The target was a bacterial cold-shock protein: MSTGTVKFFSETKGFGFITPSEGKDLFFHVSQIQGHEPRDGDKVEFEVGESQKGPCAINVQVVD

The starting antibody Fv, numbered sequentially along each chain, was: VH: EVQLVQSGAEVKKPGESLKISCKGSGYTFTNYKIGWVRQMPGKGLEWMGMIDNYDSRTYYSEKFKVQVTISADKSISTAYLQWSSLKASDTAMYYCARASYSGGKPKFYWGQGTLVTVSS VL: DIVMTQTPLSLSVTPGQPASISCRSSQSLLGFLGNNLLHWYLQKPGQSPQLLIYEASNRDSGVPDRFSGSGSGTDFTLKISRVEAEDVGVYYCMQSEERPLTFGQGTKVEIK

Modelled complex:
Amino acid sequence: MSTGTVKFFSETKGFGFITPSEGKDLFFHVSQIQGHEPRDGDKVEFEVGESQKGPCAINVQVVD
Amino acid sequence: EVQLVQSGAEVKKPGESLKISCKGSGYTFTNYKIGWVRQMPGKGLEWMGMIDNYDSRTYYSEKFKVQVTISADKSISTAYLQWSSLKASDTAMYYCARASYSGGKPKFYWGQGTLVTVSS
Amino acid sequence: DIVMTQTPLSLSVTPGQPASISCRSSQSLLGFLGNNLLHWYLQKPGQSPQLLIYEASNRDSGVPDRFSGSGSGTDFTLKISRVEAEDVGVYYCMQSEERPLTFGQGTKVEIK
């Protein structure tokens, strides 16, 4: 389980990016959001998954 | 246990307003989204839109964007679907669903449906 | 919006015989993770929809193994190897790749 901060989330497009504690920004798709949807700047927990373009975030959950 | 209980069936005339409800229980209401789905008589399912109950942000499909209003009252764990002026074409079954993913799996919890009949 | 087209719209099946339902999408449902964001639901008479198959081919827990899903990209198939009386209802494909979520028109399955 990794942590990071939501760089942005587009409600209309259904995707966003997370800035993890270390490393490059990670893409996430709305189908990987658990519960309520994040806002820009929210702290999140996630797992690192793999895509054809490299690491991404899956099982994204907003934390307080 | 997660439950969504919708308000009862409605019979209305064209031009009347209507607000139907979906009350959630067995979970923390503000942690999840509620979506609304229309099923016209003898027709398929259509997502209308959803509300994120944490901050009341709404998203509508383009088809429904100006036709209905989705809202919620967090204090009573209830989401609403509202028309300001009903049309006969609004006759349908309306479902609410707690829209959530578990590992990408879209296994939602559904209300029992509210039948809305609009006739002249 | 992604248009989902099901064929056939109606099936009348003798008990114990197979059934096959096709779903075609107007654009690829292959998601960022290489998974197909295509799901199958059954709405039994008088009931809310229930999930059968998620991500094209994975059965939800409790779904009998006579149900199987296949396909990728824009073409998907749901098969019932031997239709039983409890399988009657309307089957829908749904995509979750793009907002808004959209369903196919539905395929009504009846026992003959």

Every structure and binding outcome described here came from computation rather than experiment.

## Variant 1: VH 32 and 54

Were the starting design to take on VH Y32S and Y54H, the predicted result would be improved binding. VH S32 gave up the tyrosine's packing on target G35 and only grazed H36, while VH H54 still packed on target H36. Neighboring VH N31 took over the contact with target G35 and changed how it hydrogen-bonded to the H36 backbone. Neither substitution could be credited alone, and both entered the template, the best design so far.

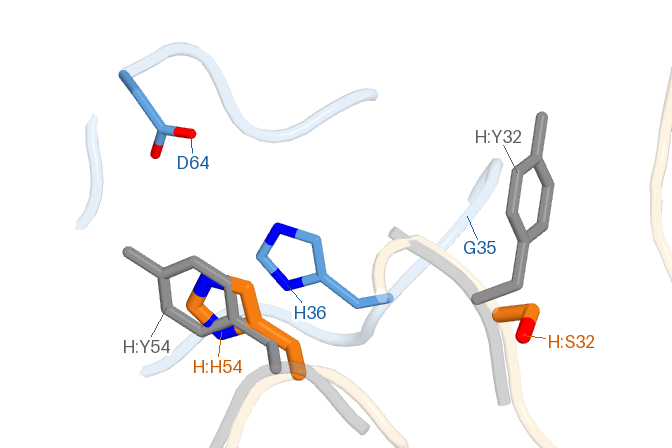
VH Y54H and Y32S are shown with target G35, H36 and D64, with old side chains gray, new ones orange and target residues blue. Only one of the repeated predictions is pictured each time, with dashes for its possible hydrogen bonds; the discussion ignores those that don't recur across predictions.

## Variant 2: VH 30 and 55, VL 32 and 37

VH T30G and D55M with VL F32E and L37Q, compared with the template, produced far looser predicted binding. No reliable pose emerged. In the template, VH D55 formed a salt bridge with target R39 and VL F32 packed on target F27 and S51, so removing a charge pair and putting a carboxylate against an aromatic ring were both plausible costs.

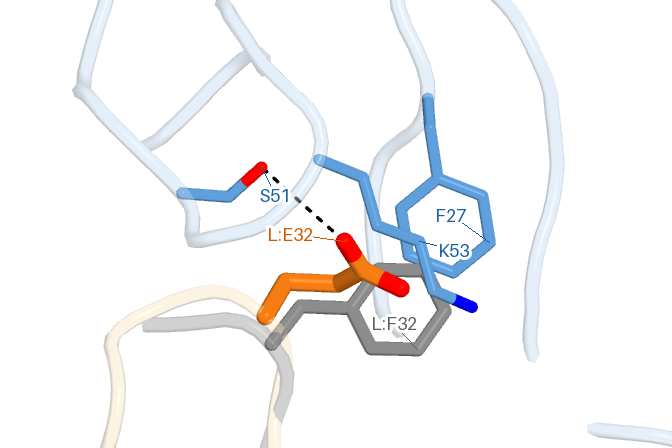
VL F32E is shown with target F27, S51 and K53.

## Variant 3: VL 37 and 97

Of the template and the variant carrying VL L37F and E97L, the better predicted binder was the template. VL F37 packed on target H29 and S31, which leucine had only brushed. VL L97 kept the hydrogen bond to target H29, made through the binder's backbone, and VL E98 gained a salt bridge with target K13. These apparently favorable contacts did not explain the loss.

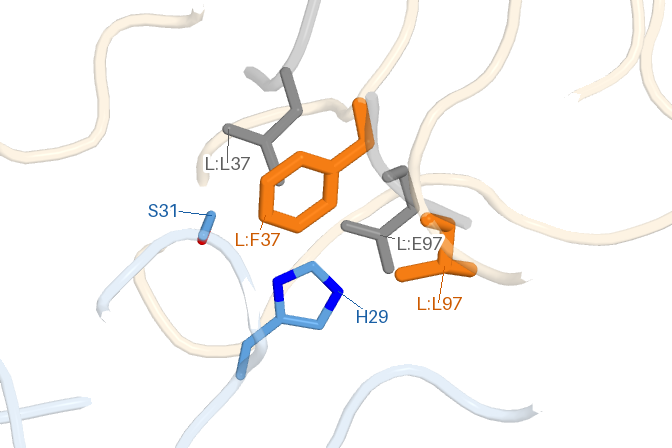
VL L37F and E97L are shown with target H29 and S31.

## Variant 4: VH 33 and 52, VL 32 and 97

Relative to the template, VH K33M and D52Y with VL F32W and E97T were predicted to bind far worse. The complex could not be modelled with confidence. Methionine could not reproduce the salt bridge from VH K33 to target E37, and the larger aromatic side chains may have crowded the interface, but the effects could not be separated.

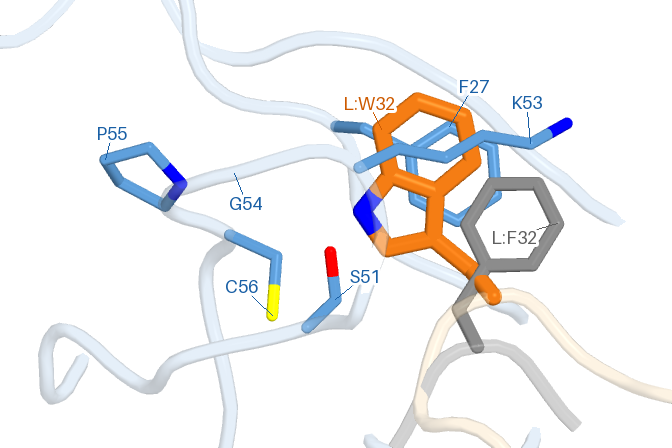
VL F32W is shown with target F27, S51, K53 and C56.

## Variant 5: VH 31, 32, 54 and 104

Scoring VH N31L, S32T, H54L and G104L suggested poorer binding to the target. Lacking an amide, VH L31 lost the hydrogen bond to the target H36 backbone, one possible cause. VH T32 made no lasting contact, VH L54 still packed on target H36, and VH L104 merely skimmed target S31 and N59. New hydrogen bonds from VH K33 and D52 apparently did not compensate.

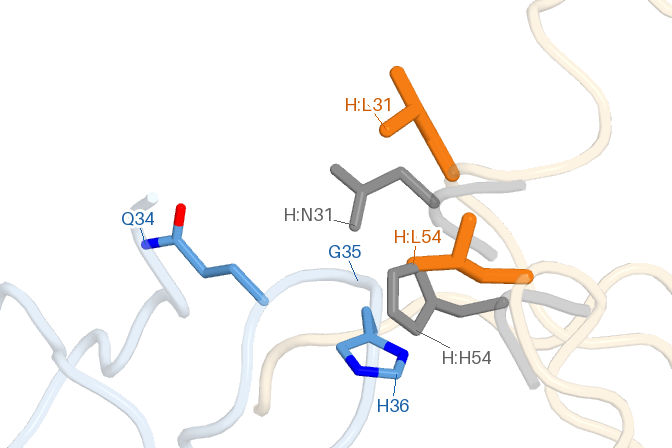
VH N31L and H54L are shown with target Q34, G35 and H36.

## Variant 6: VH 104 and VL 32

When the binder took on VH G104R and VL F32Y, the result was an improvement in predicted binding. VL Y32 kept the packing on target F27 and S51 and extended it to F28, H29, Q32 and C56. Its hydroxyl hydrogen-bonded to the target backbone at H29 and A57, and its own backbone paired with that of target Q52. VH R104 only brushed target S31 and Q32, making tyrosine the likelier contributor. Both substitutions joined the template.

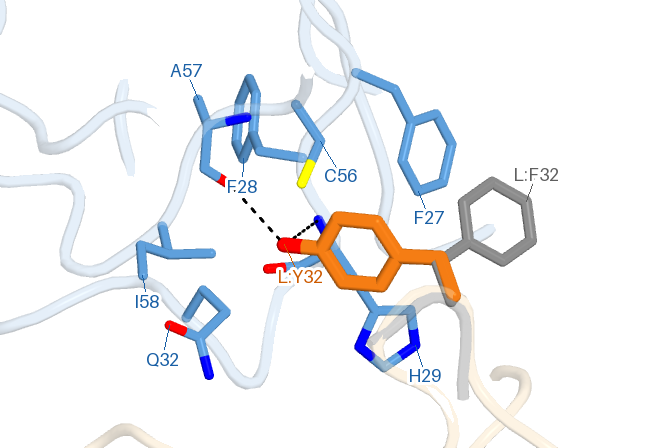
VL F32Y is shown with target F27, F28, H29, Q32, C56 and A57.

## Variant 7: VL 32

The reversion VL Y32F, compared with the template, produced looser computed binding. Phenylalanine retained most of the packing but lost contact with target F28 and the hydrogen bonds to H29, A57 and Q52. Because only a hydroxyl was removed, this variant isolated its value in this template, where it probably anchored the ring to the target backbone. VL Y32 stayed.

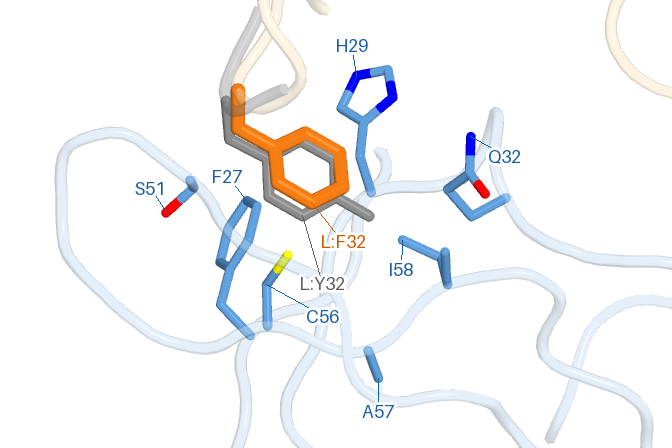
VL Y32F is shown with target F27, H29, Q32, S51, C56 and A57.

## Variant 8: VH 99 and 104, VL 32 and 37

Between the template and the variant combining VH A99E and R104G with VL Y32F and L37F, the better predicted binder was the variant. The restored VH G104 formed a backbone-to-backbone hydrogen bond with target S31, VL F37 packed on target H29, and VH Y59 gained contacts with target E11 and T12. VH E99, like alanine, made no stable target contact. Together the changes apparently outweighed the lost hydrogen bonds of VL Y32, and all four were carried forward.

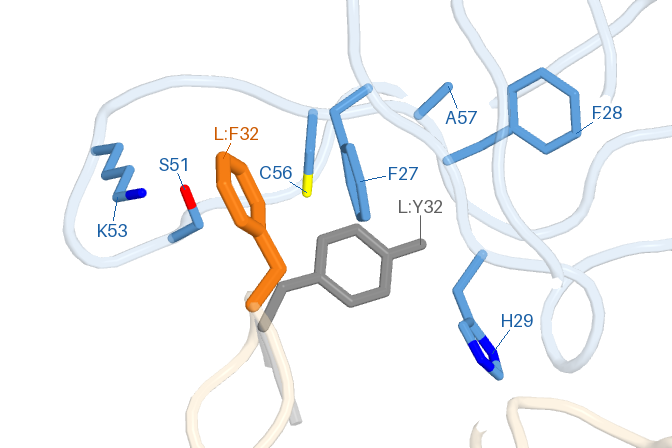
VL Y32F is shown with target F27, H29, S51, K53 and C56.

## Variant 9: VH 59

Relative to the template, VH Y59L was expected to bind better. Leucine kept the packing on target E11 and T12 but gave up the hydrogen bond to T12, while VL L33 lost its packing on target I58. The smaller side chain may have fitted more comfortably, although the contacts did not account for the gain. This variant became the template.

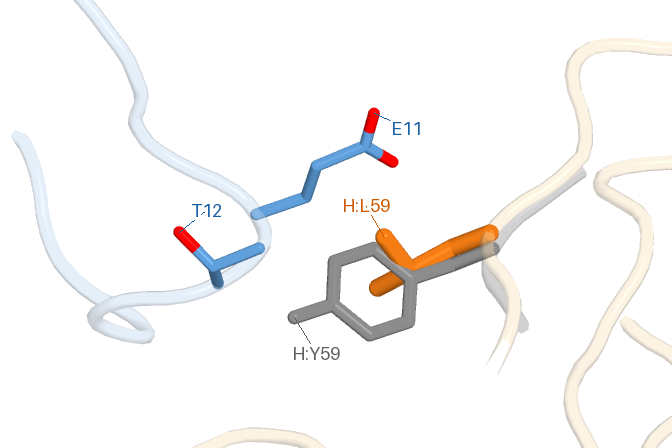
VH Y59L is shown with target E11 and T12.

## Variant 10: VL 33

Scoring VL L33I suggested essentially unchanged binding. Isoleucine packed on target C56, as leucine had, and also reached S51. The two similarly sized hydrophobic side chains seemed interchangeable here, and the template kept leucine.

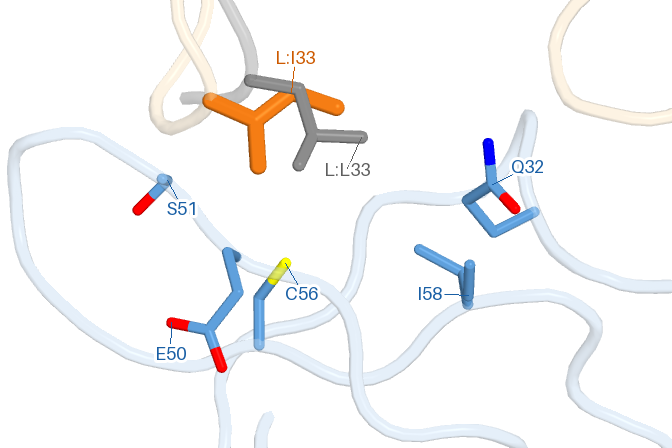
VL L33I is shown with target S51, C56 and I58.

## Variant 11: VL 37

Were the binder to take on VL F37T, the predicted result would be little or no change in binding. Threonine only grazed target H29, where the ring had packed, while VL L33 gained packing on target Q32. An aromatic ring therefore seemed dispensable at VL 37, though the template retained it.

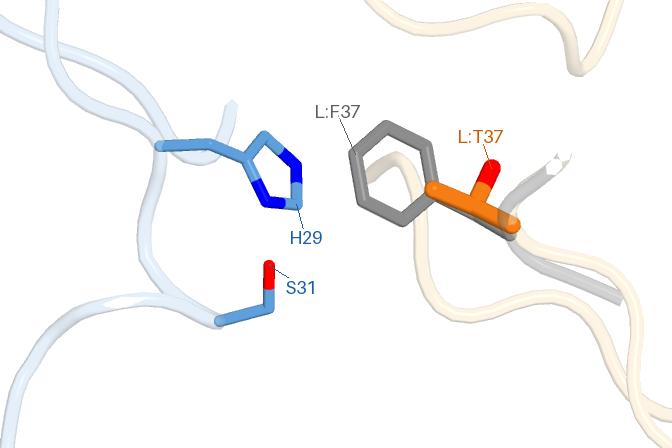
VL F37T is shown with target H29 and S31.

## Variant 12: VH 52, 54 and 59, VL 97

VH D52N, H54Y and L59M with VL E97T produced much looser modelled binding than the template. VH N52 removed a negative charge close to target E37, but lost the hydrogen bond to that residue's backbone and the packing on target H36. The other substituted positions kept their contacts. Elsewhere, VH G104 lost its bond to target S31 and VL L33 its packing on target C56. Any relief of repulsion was apparently outweighed.

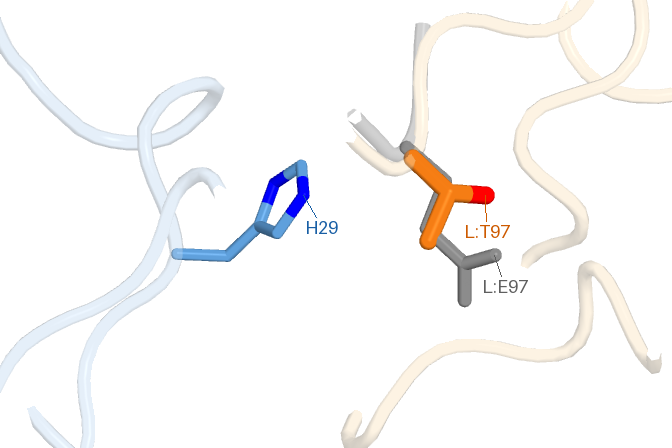
VL E97T is shown with target H29.

## Variant 13: VH 104 and VL 99

Of the template and the variant with VH G104S and VL R99F, the better predicted binder was by far the template. VL F99 packed on target T12 but lost arginine's salt bridge with target E37 and its hydrogen bond to the E11 backbone. VH S104 lost the backbone bond to target S31, and VH N31 lost its hold on target G35 and H36. Either substitution could have contributed.

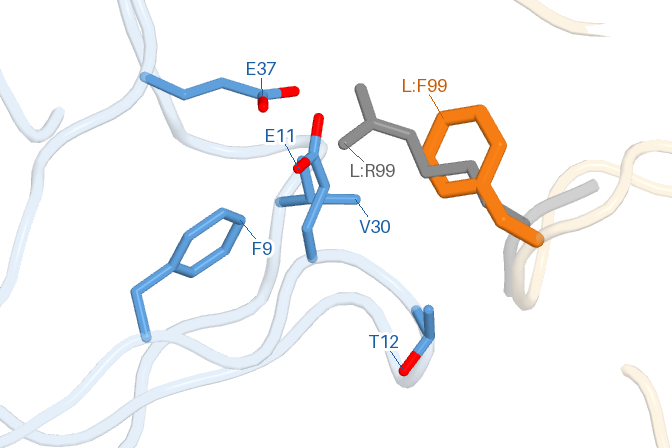
VL R99F is shown with target E11, T12 and E37.

## Variant 14: VH 33 and 54, VL 33 and 99

Relative to the template, VH K33Y and H54Q with VL L33Y and R99N were expected to bind far worse. No dependable pose was found, so the new contacts were unknown. VH K33 and VL R99 had each formed a salt bridge with target E37, and removing both positive charges was a plausible cause.

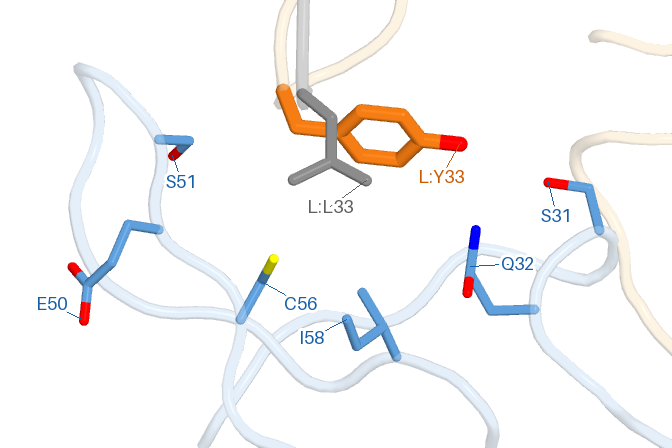
VL L33Y, laid onto the template's pose, is shown with target Q32, S51, C56 and I58.

## Variant 15: VH 103 and 104

Scoring VH G103L and G104Y suggested much poorer binding. VH G103 had lightly touched target S31, Q32 and N59, and VH G104 had bonded to the target S31 backbone, whereas neither replacement held a lasting contact. Glycine permits backbone shapes that other residues resist, so the bulky pair may have kept this loop from settling against the target.

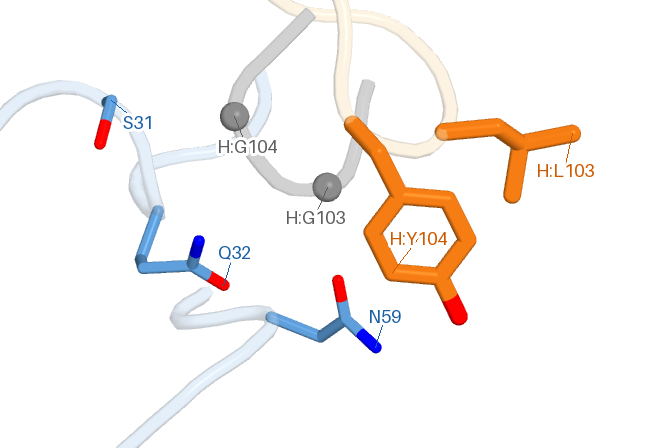
VH G104Y and G103L are shown with target S31, Q32 and N59.

## Variant 16: VH 31 and 101

When the binder took on VH N31S and Y101H, the result was weaker predicted binding. VH S31 lost the packing on target G35 and bonded to target H36 through its backbone instead of its side chain. VH H101 still packed on target S31, but nearby VH G104 lost its bond to that residue. The cost could have arisen in either loop.

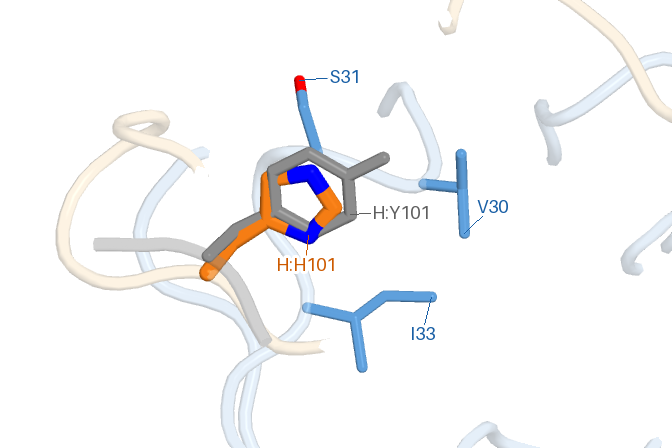
VH Y101H is shown with target V30, S31 and I33.

## Variant 17: VL 99

VL R99H, compared with the template, produced far looser predicted binding. Histidine kept the hydrogen bonds to the target backbone at E11 and T12 but lost the salt bridge with E37. VH N31 and D52 also lost contacts with target H36 and E37. This single substitution suggested that arginine's reach and charge helped hold the surrounding interface together, which a shorter, mostly neutral side chain could not.

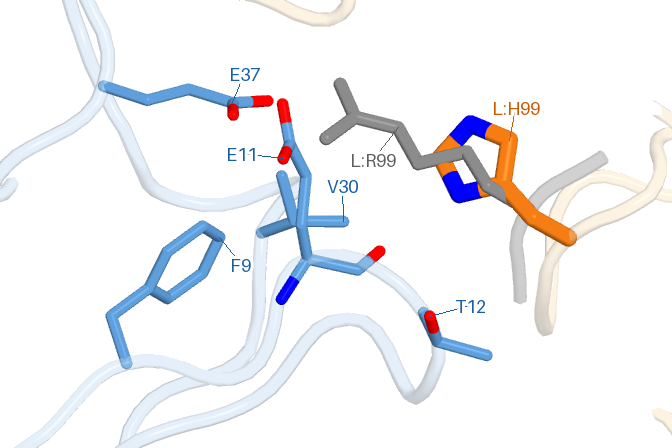
VL R99H is shown with target E11, T12 and E37.

## Variant 18: VH 52 and VL 32

Between the template and the variant with VH D52Q and VL F32T, the better predicted binder was the template. VH Q52 hydrogen-bonded to target E37 without charge repulsion but no longer packed on H36. VL T32 kept contact with target F27 and gained a backbone bond with Q52, yet lost the packing on S51, K53 and C56. Reduced packing, along with the lost bond from VH G104 to target S31, may have been responsible.

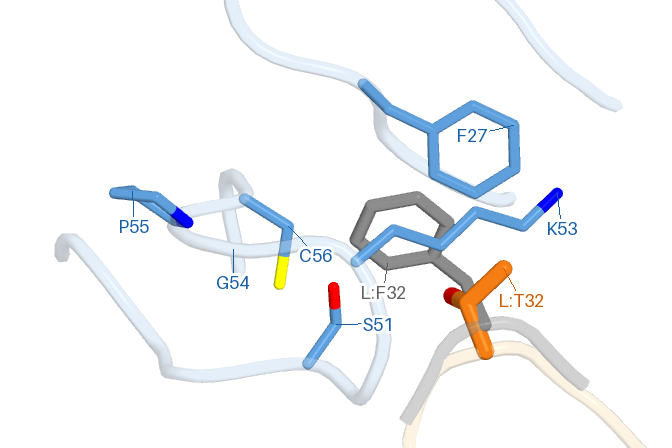
VL F32T is shown with target F27, S51, K53 and C56.

## The final design

The best design overall was variant 9, which carried VH Y32S, Y54H, Y59L and A99E with VL L37F and was predicted to bind far better than the start: VH: EVQLVQSGAEVKKPGESLKISCKGSGYTFTNSKIGWVRQMPGKGLEWMGMIDNHDSRTLYSEKFKVQVTISADKSISTAYLQWSSLKASDTAMYYCARESYSGGKPKFYWGQGTLVTVSS VL: DIVMTQTPLSLSVTPGQPASISCRSSQSLLGFLGNNFLHWYLQKPGQSPQLLIYEASNRDSGVPDRFSGSGSGTDFTLKISRVEAEDVGVYYCMQSEERPLTFGQGTKVEIK

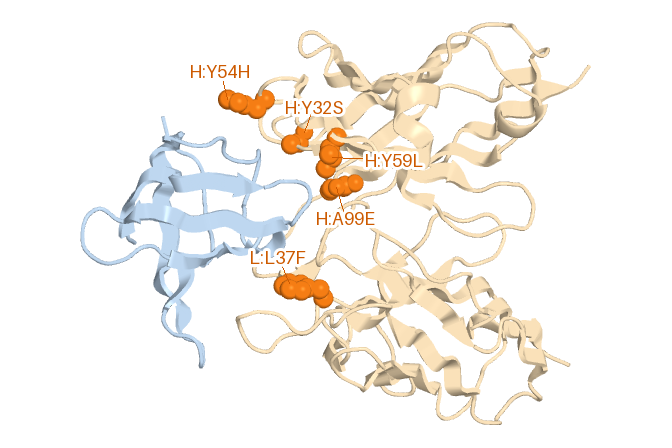
The final complex is shown with the target pale blue, the binder pale orange and side chains that differ from the start as orange spheres.

## What the target wanted

The predictions favored positive charge around target E37. Arginine at VL 99 had the clearest support, since every variant replacing it fared far worse. Lysine at VH 33 appeared to share that role, though it was never changed alone. Further salt bridges joined VH D55 to target R39, VH R57 to target E11 and VL E98 to target K13.

Against target F27, S51 and C56, the predictions favored an aromatic ring at VL 32. Tyrosine beat phenylalanine in the only direct comparison, although the final design carried phenylalanine. Leucine was preferred to tyrosine at VH 59, beside target E11 and T12, while VL 33 tolerated isoleucine and VL 37 threonine.

Hydrogen bonds to the target backbone came from VH N31, D52 and G104 among others, and combined substitutions tentatively favored keeping the amide, carboxylate and glycine there. The changes to avoid, by these predictions, were neutralizing the partners of target E37, placing a small or charged side chain at VL 32, and adding bulk at VH 103 and 104 together.